# Antibody Fv variants against the H repeat-associated yhhI domain protein

The target is the H repeat-associated yhhI domain protein from Gammaproteobacteria.

Target sequence (residues written without a prefix): MELKKLMEHISVIPDYRQAWNVEHKLSDILLLTICAVISGAEGWEDIEDFGETHLDFLKQYGDFENGIPVHDTIARVVSQGKIT

Starting Fv (heavy chain H: and light chain L:, each numbered sequentially): VH: QVQLVQSGAEVKKPGASVKVSCKAFGYTFTTHGIHWVRQAPGQGLEWVGWIKTLNGNANYAQKFQGRVTMTRDTSISTAYMELSRLRSDDTAVYYCARELGTASALDIWGQGTMVTVSS VL: DIQMTQSPSSVSASVGDRVTIACRASESIRRYLNWYQQRPGKAPQLLIYAASKLQSGVPSRFSGSGSGTDFTLTINSLQPEDFATYYCQQGRSLPYTFGGGTKLEIK

Structure prediction before any mutation:
């Protein structure tokens, strides 16, 4: 699946968080998480590390101009988003 | 072999616009963002903005918002920066630079384009 | 905006000296700190990225350290080609900002 098409599909997922209270969109956190897991990441710290080492790639497909979210943020957002 | 080649020097009058080009060689253009950084004579480096070469979205430093436009043409691997309503304090060398995959570092720089704004 | 403060603004040194240049961010930038060298009349060149990683082709006498807000660039055994201006740059958040520069001159 091409990343542009992946981004289109995950962008329609409603962000359950209040928009005024978030640094990274749900779609960007999901993009990071999916790409990292496909690349073999295990655990939230690996997902953060993947983001740090692939930042230019991620910046082309998502809004990572302000860096990569810390692993605690990734874990919290992904765990809460599972019910959607 | 990887390089960025910029258009030549420009002399402009106040109120005019300038468009600087930056052509990429030796890599796949859409895999790295392009940043623009300027340096007034005898001064330090100032970030102007950047463009996502894949989709054309750009972000600008607030100082230039409303006066700068960054575009690209992927068919010729070329990025552009246009600065309008030029003033004498826009006189500077304008560099394009390629973003590296870590820490938003800029690993390849163009040779620079001198833009002189004088009456 | 994250302000980047370099010190000193200039330093005079001799070939063979060890020189240390400091860079401080106004808030944490984790390890999103990069160092550039600019020789007179030339474009900047990347030396160090992510606080401590050496760019390909950069001599090992250059090293970087730090995280959070305080960073240093160290040049061991200064060579004639090292006389230039050095800039730090944060890549953590928009707008990306540079330090004011440190000019390294021949004593």
């Amino acid at each position: 699946m091409e990343l542009k098409k992946l981004m289109e599909h995950i962008s329609v997922i409603p962000d359950y968080r209040q928009a005024w209270n978030v640094e990274h969109k749900l779609s960007d956190i999901l993009l990071l998480t999916i790409c990292a897991v496909i690349s073999g990441a295990e655990g939230w710290e690996d997902i953060e590390d993947f983001g740090e080492t692939h930042l230019d790639f991620l910046k082309q497909y998502g809004d990572f101009e302000n860096g990569i979210p810390v692993h605690d943020t990734i874990a919290r957002v992904v765990s809460q988003g599972k019910i959607t | 072999q990887v390089q960025l080649v910029q258009s030549g020097a420009e002399v402009k009058k106040p109120g005019a616009s300038v468009k600087v080009s930056c052509k990429a060689f030796g890599y796949t253009f859409t895999t790295h963002g392009i940043h623009w950084v300027r340096q007034a004579p005898g001064q330090g480096l100032e970030w102007v903005g950047w463009i996502k070469t894949l989709n054309g979205n750009a972000n600008y430093a607030q100082k230039f918002q409303g006066r700068v436009t960054m575009t690209r043409d992927t068919s010729i691997s070329t990025a552009y920066m246009e600065l309008s309503r030029l003033r004498s304090d826009d006189t500077a060398v304008y560099y394009c630079a390629r973003e590296l995959g870590t820490a938003s570092a800029l690993d390849i720089w163009g040779q620079g384009t001198m833009v002189t704004v004088s009456s | 905006d994250i302000q980047m403060t370099q010190s000193p603004s200039s330093v005079s040194a001799s070939v063979g000296d060890r020189v240390t240049i400091a860079c401080r961010a106004s808030e944490s930038i984790r390890r999103y700190l990069n160092w550039y060298q600019q020789r007179p009349g030339k474009a900047p060149q990347l030396l160090i990225y992510a606080a401590s990683k050496l760019q390909s082709g950069v001599p090992s006498r250059f090293s970087g350290s730090g995280s959070g807000t305080d960073f240093t660039l160290t040049i061991n055994s200064l060579q004639p080609e090292d006389f230039a201006t050095y800039y730090c740059q944060q890549g953590r958040s928009l707008p990306y900002t540079f330090g004011g520069g440190t000019k390294l001159e021949i004593k």

All structures and binding outcomes here are computer predictions, and none has been measured.

1. L:p.Tyr96Phe has a negative predicted effect relative to the starting design. In CDR-L3, L:Tyr96 hydrogen-bonds to target Lys59 and to the backbone of Glu65. Phenylalanine keeps the ring but lacks the hydroxyl, and the mutant cannot be placed on the target with confidence. This suggests that the polar tip of tyrosine matters here.

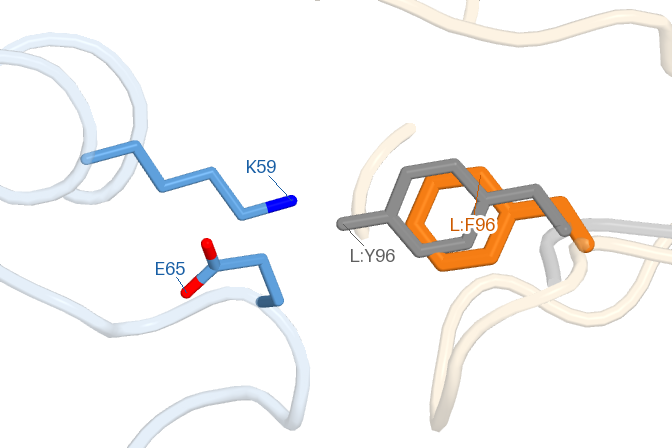
L:p.Tyr96Phe is shown with Lys59 and Glu65, with the old side chain in gray, the new one in orange and target residues in blue. In every panel, a dashed line is a polar contact in that particular model; only those that persist from model to model count as bonds in the text.

2. H:p.Thr31Ser/H:p.Glu99Gly is inferior to the start by the score. H:Thr31 in CDR-H1 only grazes Asp56 and Gln60, whereas H:Glu99 in CDR-H3 lies against Lys59 and forms a salt bridge with it. No reliable complex emerges for the mutant. Loss of the carboxylate is the likelier cause, although the changes are not tested separately.

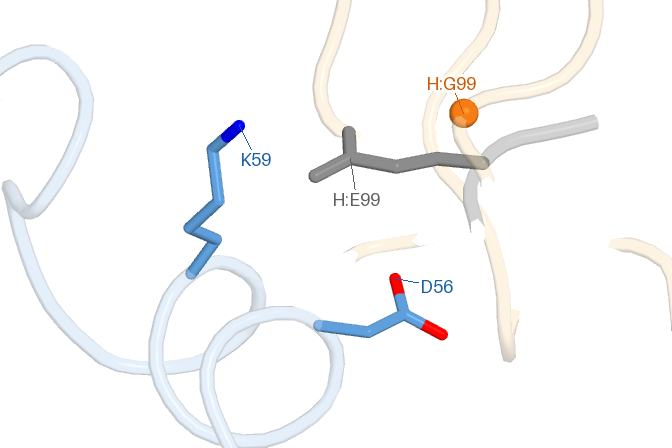
H:p.Glu99Gly is shown with target Asp56 and Lys59.

3. L:p.Arg92Glu/L:p.Tyr96Met is expected to reduce affinity. L:Arg92 in CDR-L3 forms a salt bridge with Glu23 and a hydrogen bond to the Asn66 backbone. Glutamate would bring a like charge toward Glu23, and methionine cannot reproduce the tyrosine's bonds to Lys59 and Glu65. Either change could be responsible, and the mutant's binding mode is uncertain.

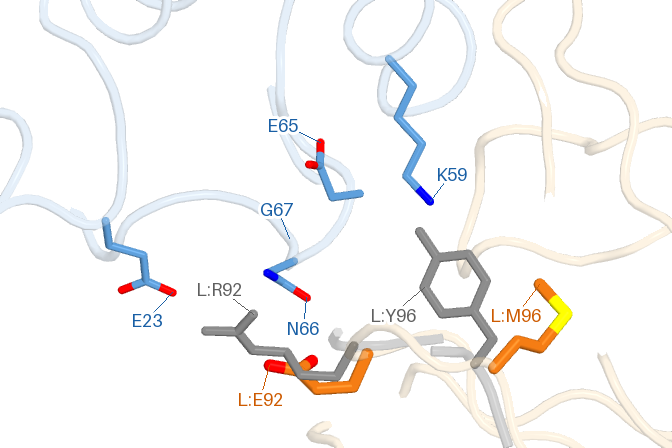
L:p.Arg92Glu/L:p.Tyr96Met appears with target Glu23, Lys59, Glu65, Asn66 and Gly67.

4. For H:p.Thr30Gln, the predicted effect is positive, and this mutant replaces the start as the running best. Threonine at this CDR-H1 position hardly reaches Gln60, while H:Gln30 hydrogen-bonds to it through the binder's backbone. Since the new side-chain amide does not make that bond, the benefit may come from a small adjustment of the loop once the branched threonine is gone.

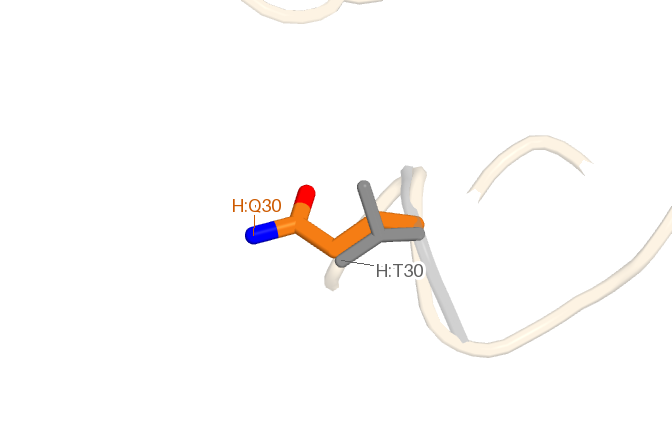
H:p.Thr30Gln is shown with no target residue near enough to be drawn.

5. L:p.Leu94Lys is expected to hurt greatly. L:Leu94 in CDR-L3 rests against Glu65, and its backbone hydrogen-bonds to Asn66. Lysine might seem a natural partner for a glutamate, yet the mutant has no dependable docked structure. Leucine's compact nonpolar shape probably matters more than an added charge, especially as Glu65 already pairs with H:Lys52.

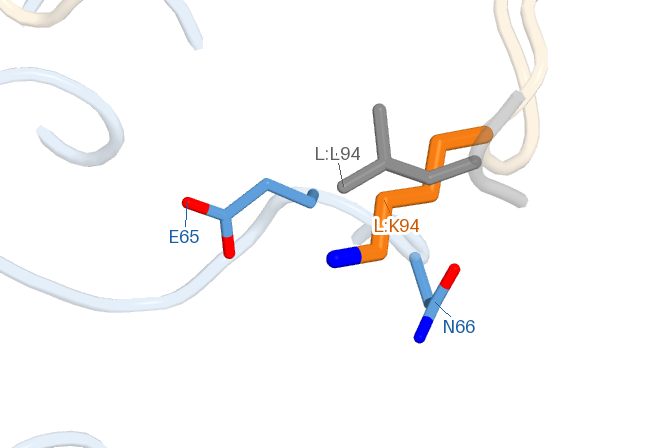
L:p.Leu94Lys is drawn beside target Glu65 and Asn66.

6. H:p.Leu100Gly is superior by the score and joins H:p.Thr30Gln in the running best. Both leucine and glycine at this CDR-H3 position make only marginal contact with Asp56, so their contacts do not explain the gain. Glycine may let the loop adopt a backbone shape that suits its neighbours.

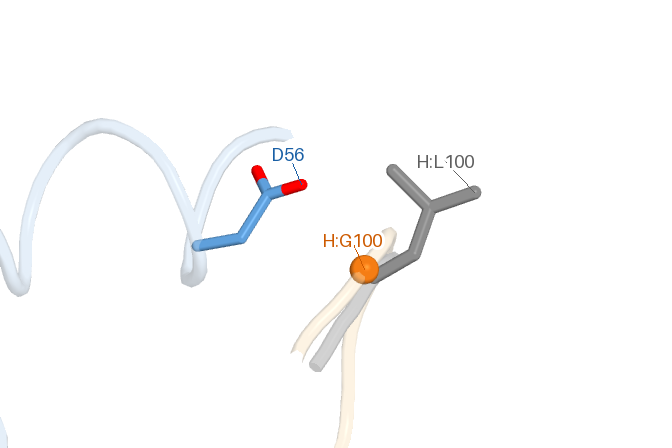
H:p.Leu100Gly is shown near target Asp56.

7. The predicted effect of L:p.Tyr96Val is strongly negative. The hydrogen bonds to Lys59 and the Glu65 backbone disappear, and the short valine makes no lasting contact with the target. Elsewhere, L:Tyr32 stops packing against Glu52, and L:Leu94 loses its backbone bond to Asn66. Taken with the phenylalanine mutant, this suggests that the position needs both the reach and the hydroxyl of tyrosine.

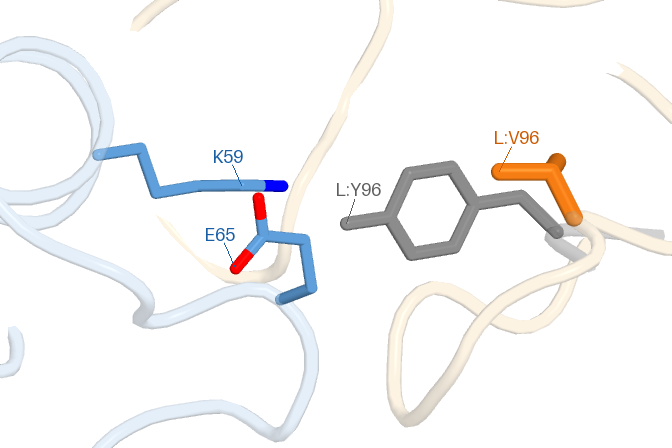
L:p.Tyr96Val appears with target Lys59 and Glu65.

8. L:p.Tyr32Arg is expected to reduce affinity sharply. L:Tyr32 in CDR-L1 sits against Glu52, Leu55 and Gly67, and hydrogen-bonds to Glu52 and the Ile68 backbone. Arginine gains a salt bridge with Glu52 and still touches Leu55, but gives up Gly67 and Ile68. L:Arg30 also loses its bond to Ile68. In CDR-H3, a backbone bond to Asp56 passes from H:Gly101 to H:Thr102, and H:Glu99 presses against the like-charged Asp56. A salt bridge apparently cannot replace the fit of the flat, hydroxyl-bearing ring.

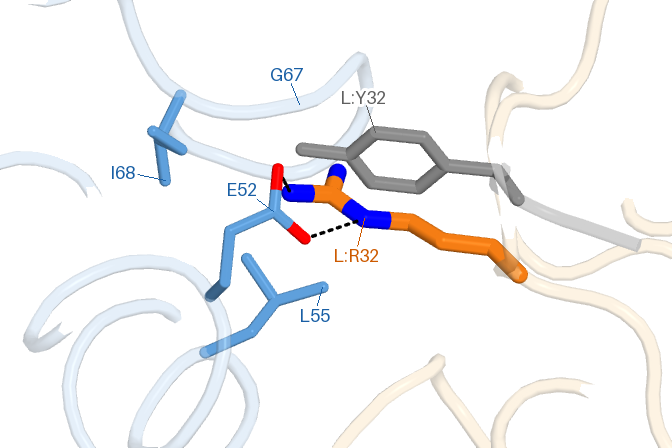
L:p.Tyr32Arg is shown among target Glu52, Leu55, Gly67 and Ile68.

9. By the score, H:p.Lys52Asn is far inferior to the running best. H:Lys52 in CDR-H2 forms salt bridges with Asp63 and Glu65 and hydrogen-bonds to the Gly62 backbone. The mutant's placement is unresolved, but a shorter, neutral asparagine is presumably a poor partner for this acidic target loop.

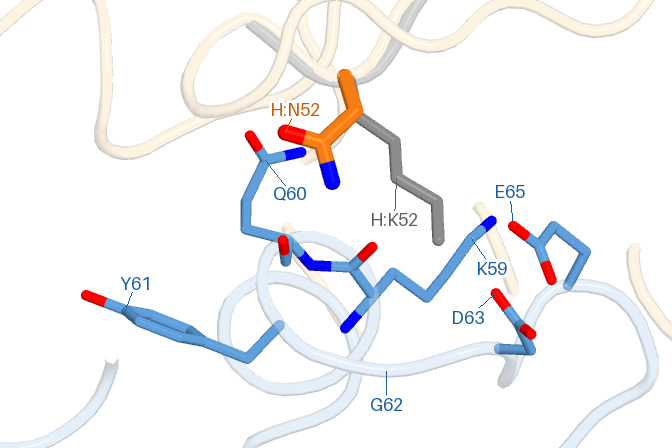
H:p.Lys52Asn is overlaid on the earlier design's pose, with target Lys59, Gly62, Asp63 and Glu65 among the residues drawn.

10. L:p.Ser93Lys has an essentially neutral predicted effect and is not carried forward. Serine and lysine alike only brush Glu65 and Asn66 from this CDR-L3 position. A positive charge near an acidic residue seems to add little when no salt bridge forms.

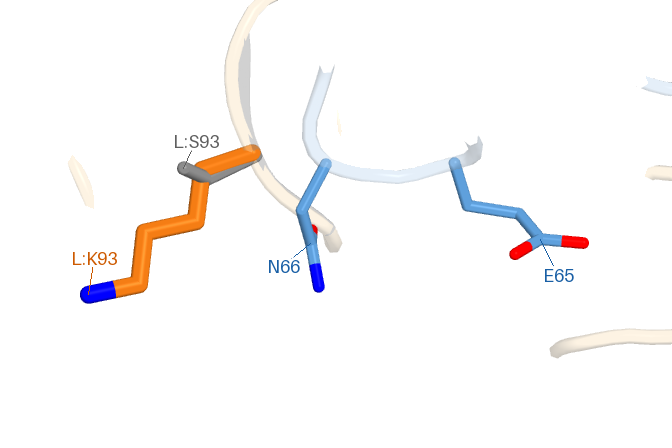
L:p.Ser93Lys is drawn with target Glu65 and Asn66.

11. H:p.Trp50Tyr is about level with the running best by the score, so tryptophan stays. Either ring at this CDR-H2 position lies against Lys59 and Glu65. Tyrosine adds a hydrogen bond to Gln60, and H:Lys52 gains one to the Lys59 backbone. These bonds may merely offset the smaller ring surface or the cost of removing water from polar groups.

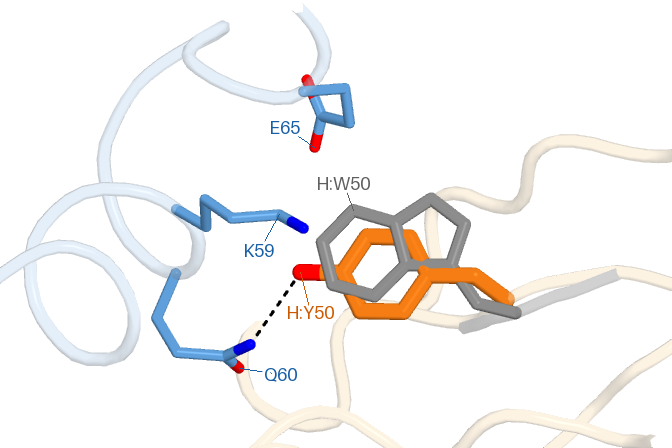
H:p.Trp50Tyr appears beside target Lys59, Gln60 and Glu65.

12. H:p.Glu99Asp is expected to hurt substantially. Aspartate keeps the salt bridge with Lys59 but, being a methylene shorter, no longer packs against it. H:Gly101 also loses its backbone hydrogen bonding to Asp56, and L:Tyr32 comes away from Leu55. Charge alone is therefore unlikely to suffice, and glutamate's length may let it reach Lys59 without displacing the loop.

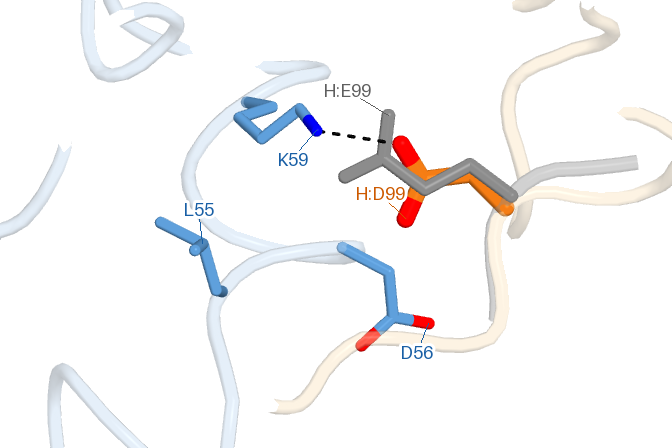
H:p.Glu99Asp is shown with target Leu55, Asp56 and Lys59.

13. For H:p.Glu99Asp/H:p.Gly100Ser, the predicted effect is strongly negative. The changes shorten the partner of Lys59 and replace a glycine that scarcely meets Asp56. With no trustworthy complex, the new contacts are unknown. The aspartate change alone could account for the result, and serine evidently does not rescue it.

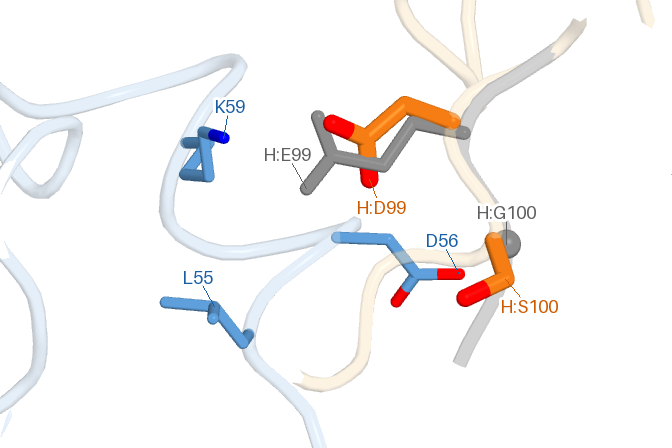
H:p.Glu99Asp/H:p.Gly100Ser is overlaid on the earlier design's pose, with target Leu55, Asp56 and Lys59.

14. H:p.Gly101Arg/H:p.Thr102Glu is expected to enhance affinity, and both changes enter the running best. In CDR-H3, H:Gly101 offers only backbone hydrogen bonds to Asp56. H:Arg101 bonds backbone to backbone with Leu55 and Asp56, lies against Asp56 and hydrogen-bonds to His54. At H:102, threonine's bond to the Glu52 backbone gives way to glutamate resting on Thr53. H:Lys52 also gains packing against Lys59 and a bond to its backbone. Broader coverage of the target helix plausibly explains the gain, but neither change can be credited alone.

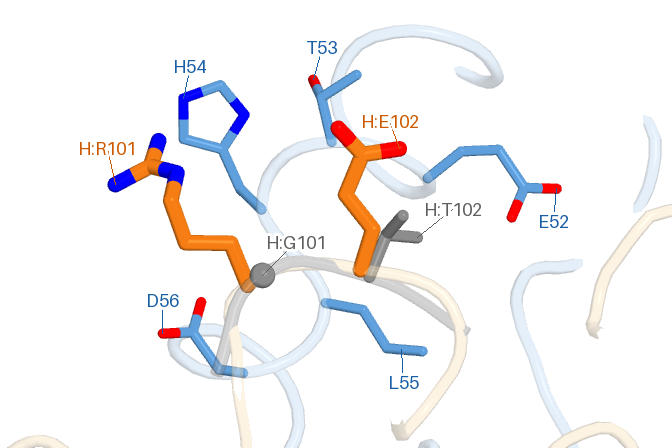
H:p.Gly101Arg/H:p.Thr102Glu is drawn with target Glu52, Thr53, His54, Leu55 and Asp56.

15. H:p.Lys52Thr/H:p.Ala103His is greatly inferior by the score. Threonine cannot form the lysine's salt bridges with Asp63 and Glu65, and is probably too short to keep its contacts with Lys59, Gln60 and Gly62. Histidine adds bulk in CDR-H3, where alanine lightly touches Glu52 and Leu55. The mutant has no convincing bound arrangement. The result agrees with the earlier loss of H:Lys52, though crowding by histidine may contribute.

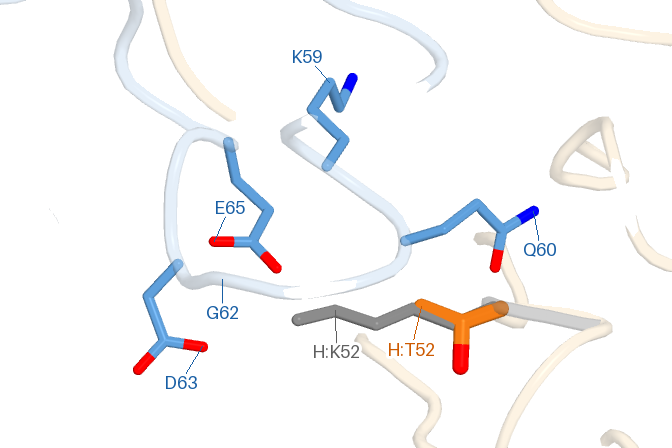
H:p.Lys52Thr is overlaid on the earlier design's pose, with target Lys59, Gln60, Gly62, Asp63 and Glu65.

The overall best design carries H:p.Thr30Gln/H:p.Leu100Gly/H:p.Gly101Arg/H:p.Thr102Glu. It is far superior to the start by the score, and its interface is modelled with confidence.

Final sequence: VH: QVQLVQSGAEVKKPGASVKVSCKAFGYTFQTHGIHWVRQAPGQGLEWVGWIKTLNGNANYAQKFQGRVTMTRDTSISTAYMELSRLRSDDTAVYYCAREGREASALDIWGQGTMVTVSS VL: DIQMTQSPSSVSASVGDRVTIACRASESIRRYLNWYQQRPGKAPQLLIYAASKLQSGVPSRFSGSGSGTDFTLTINSLQPEDFATYYCQQGRSLPYTFGGGTKLEIK

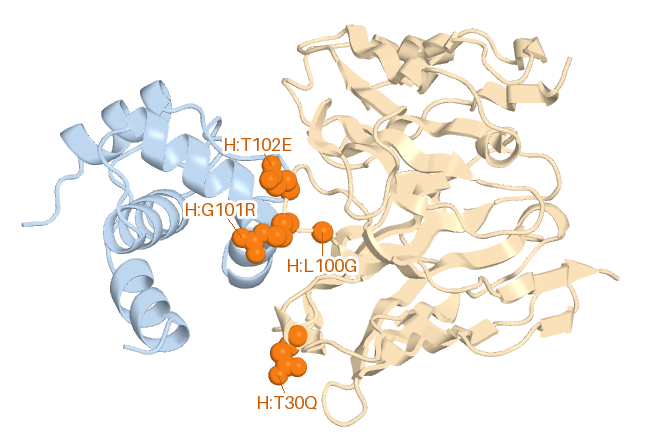
The whole final complex shows the target in pale blue and the binder in pale orange, with side chains that differ from the start as orange spheres.

The predictions favor a binder that surrounds target Lys59 and complements the acidic surface around it. Lys59 is best served by a long acidic side chain at H:Glu99, hydroxyls at L:Tyr96 and H:Ser104, and an aromatic ring at H:50, either tryptophan or tyrosine. Long basic side chains meet the target's acids: H:Lys52 pairs with Asp63 and Glu65, L:Arg30 with Glu48 and Glu52, and L:Arg92 with Glu23. L:Tyr32 and L:Leu94 supply close packing, while H:Thr53 and H:Leu54 hold Gln60. Near the target's helical residues, the predictions prefer glutamine at H:30, glycine at H:100, and H:Arg101 together with H:Glu102.

They disfavor shortening H:Glu99, replacing H:Lys52 with a short neutral residue, removing the hydroxyl of L:Tyr96, and trading the packing of L:Tyr32 or L:Leu94 for a positive charge, even beside a target glutamate.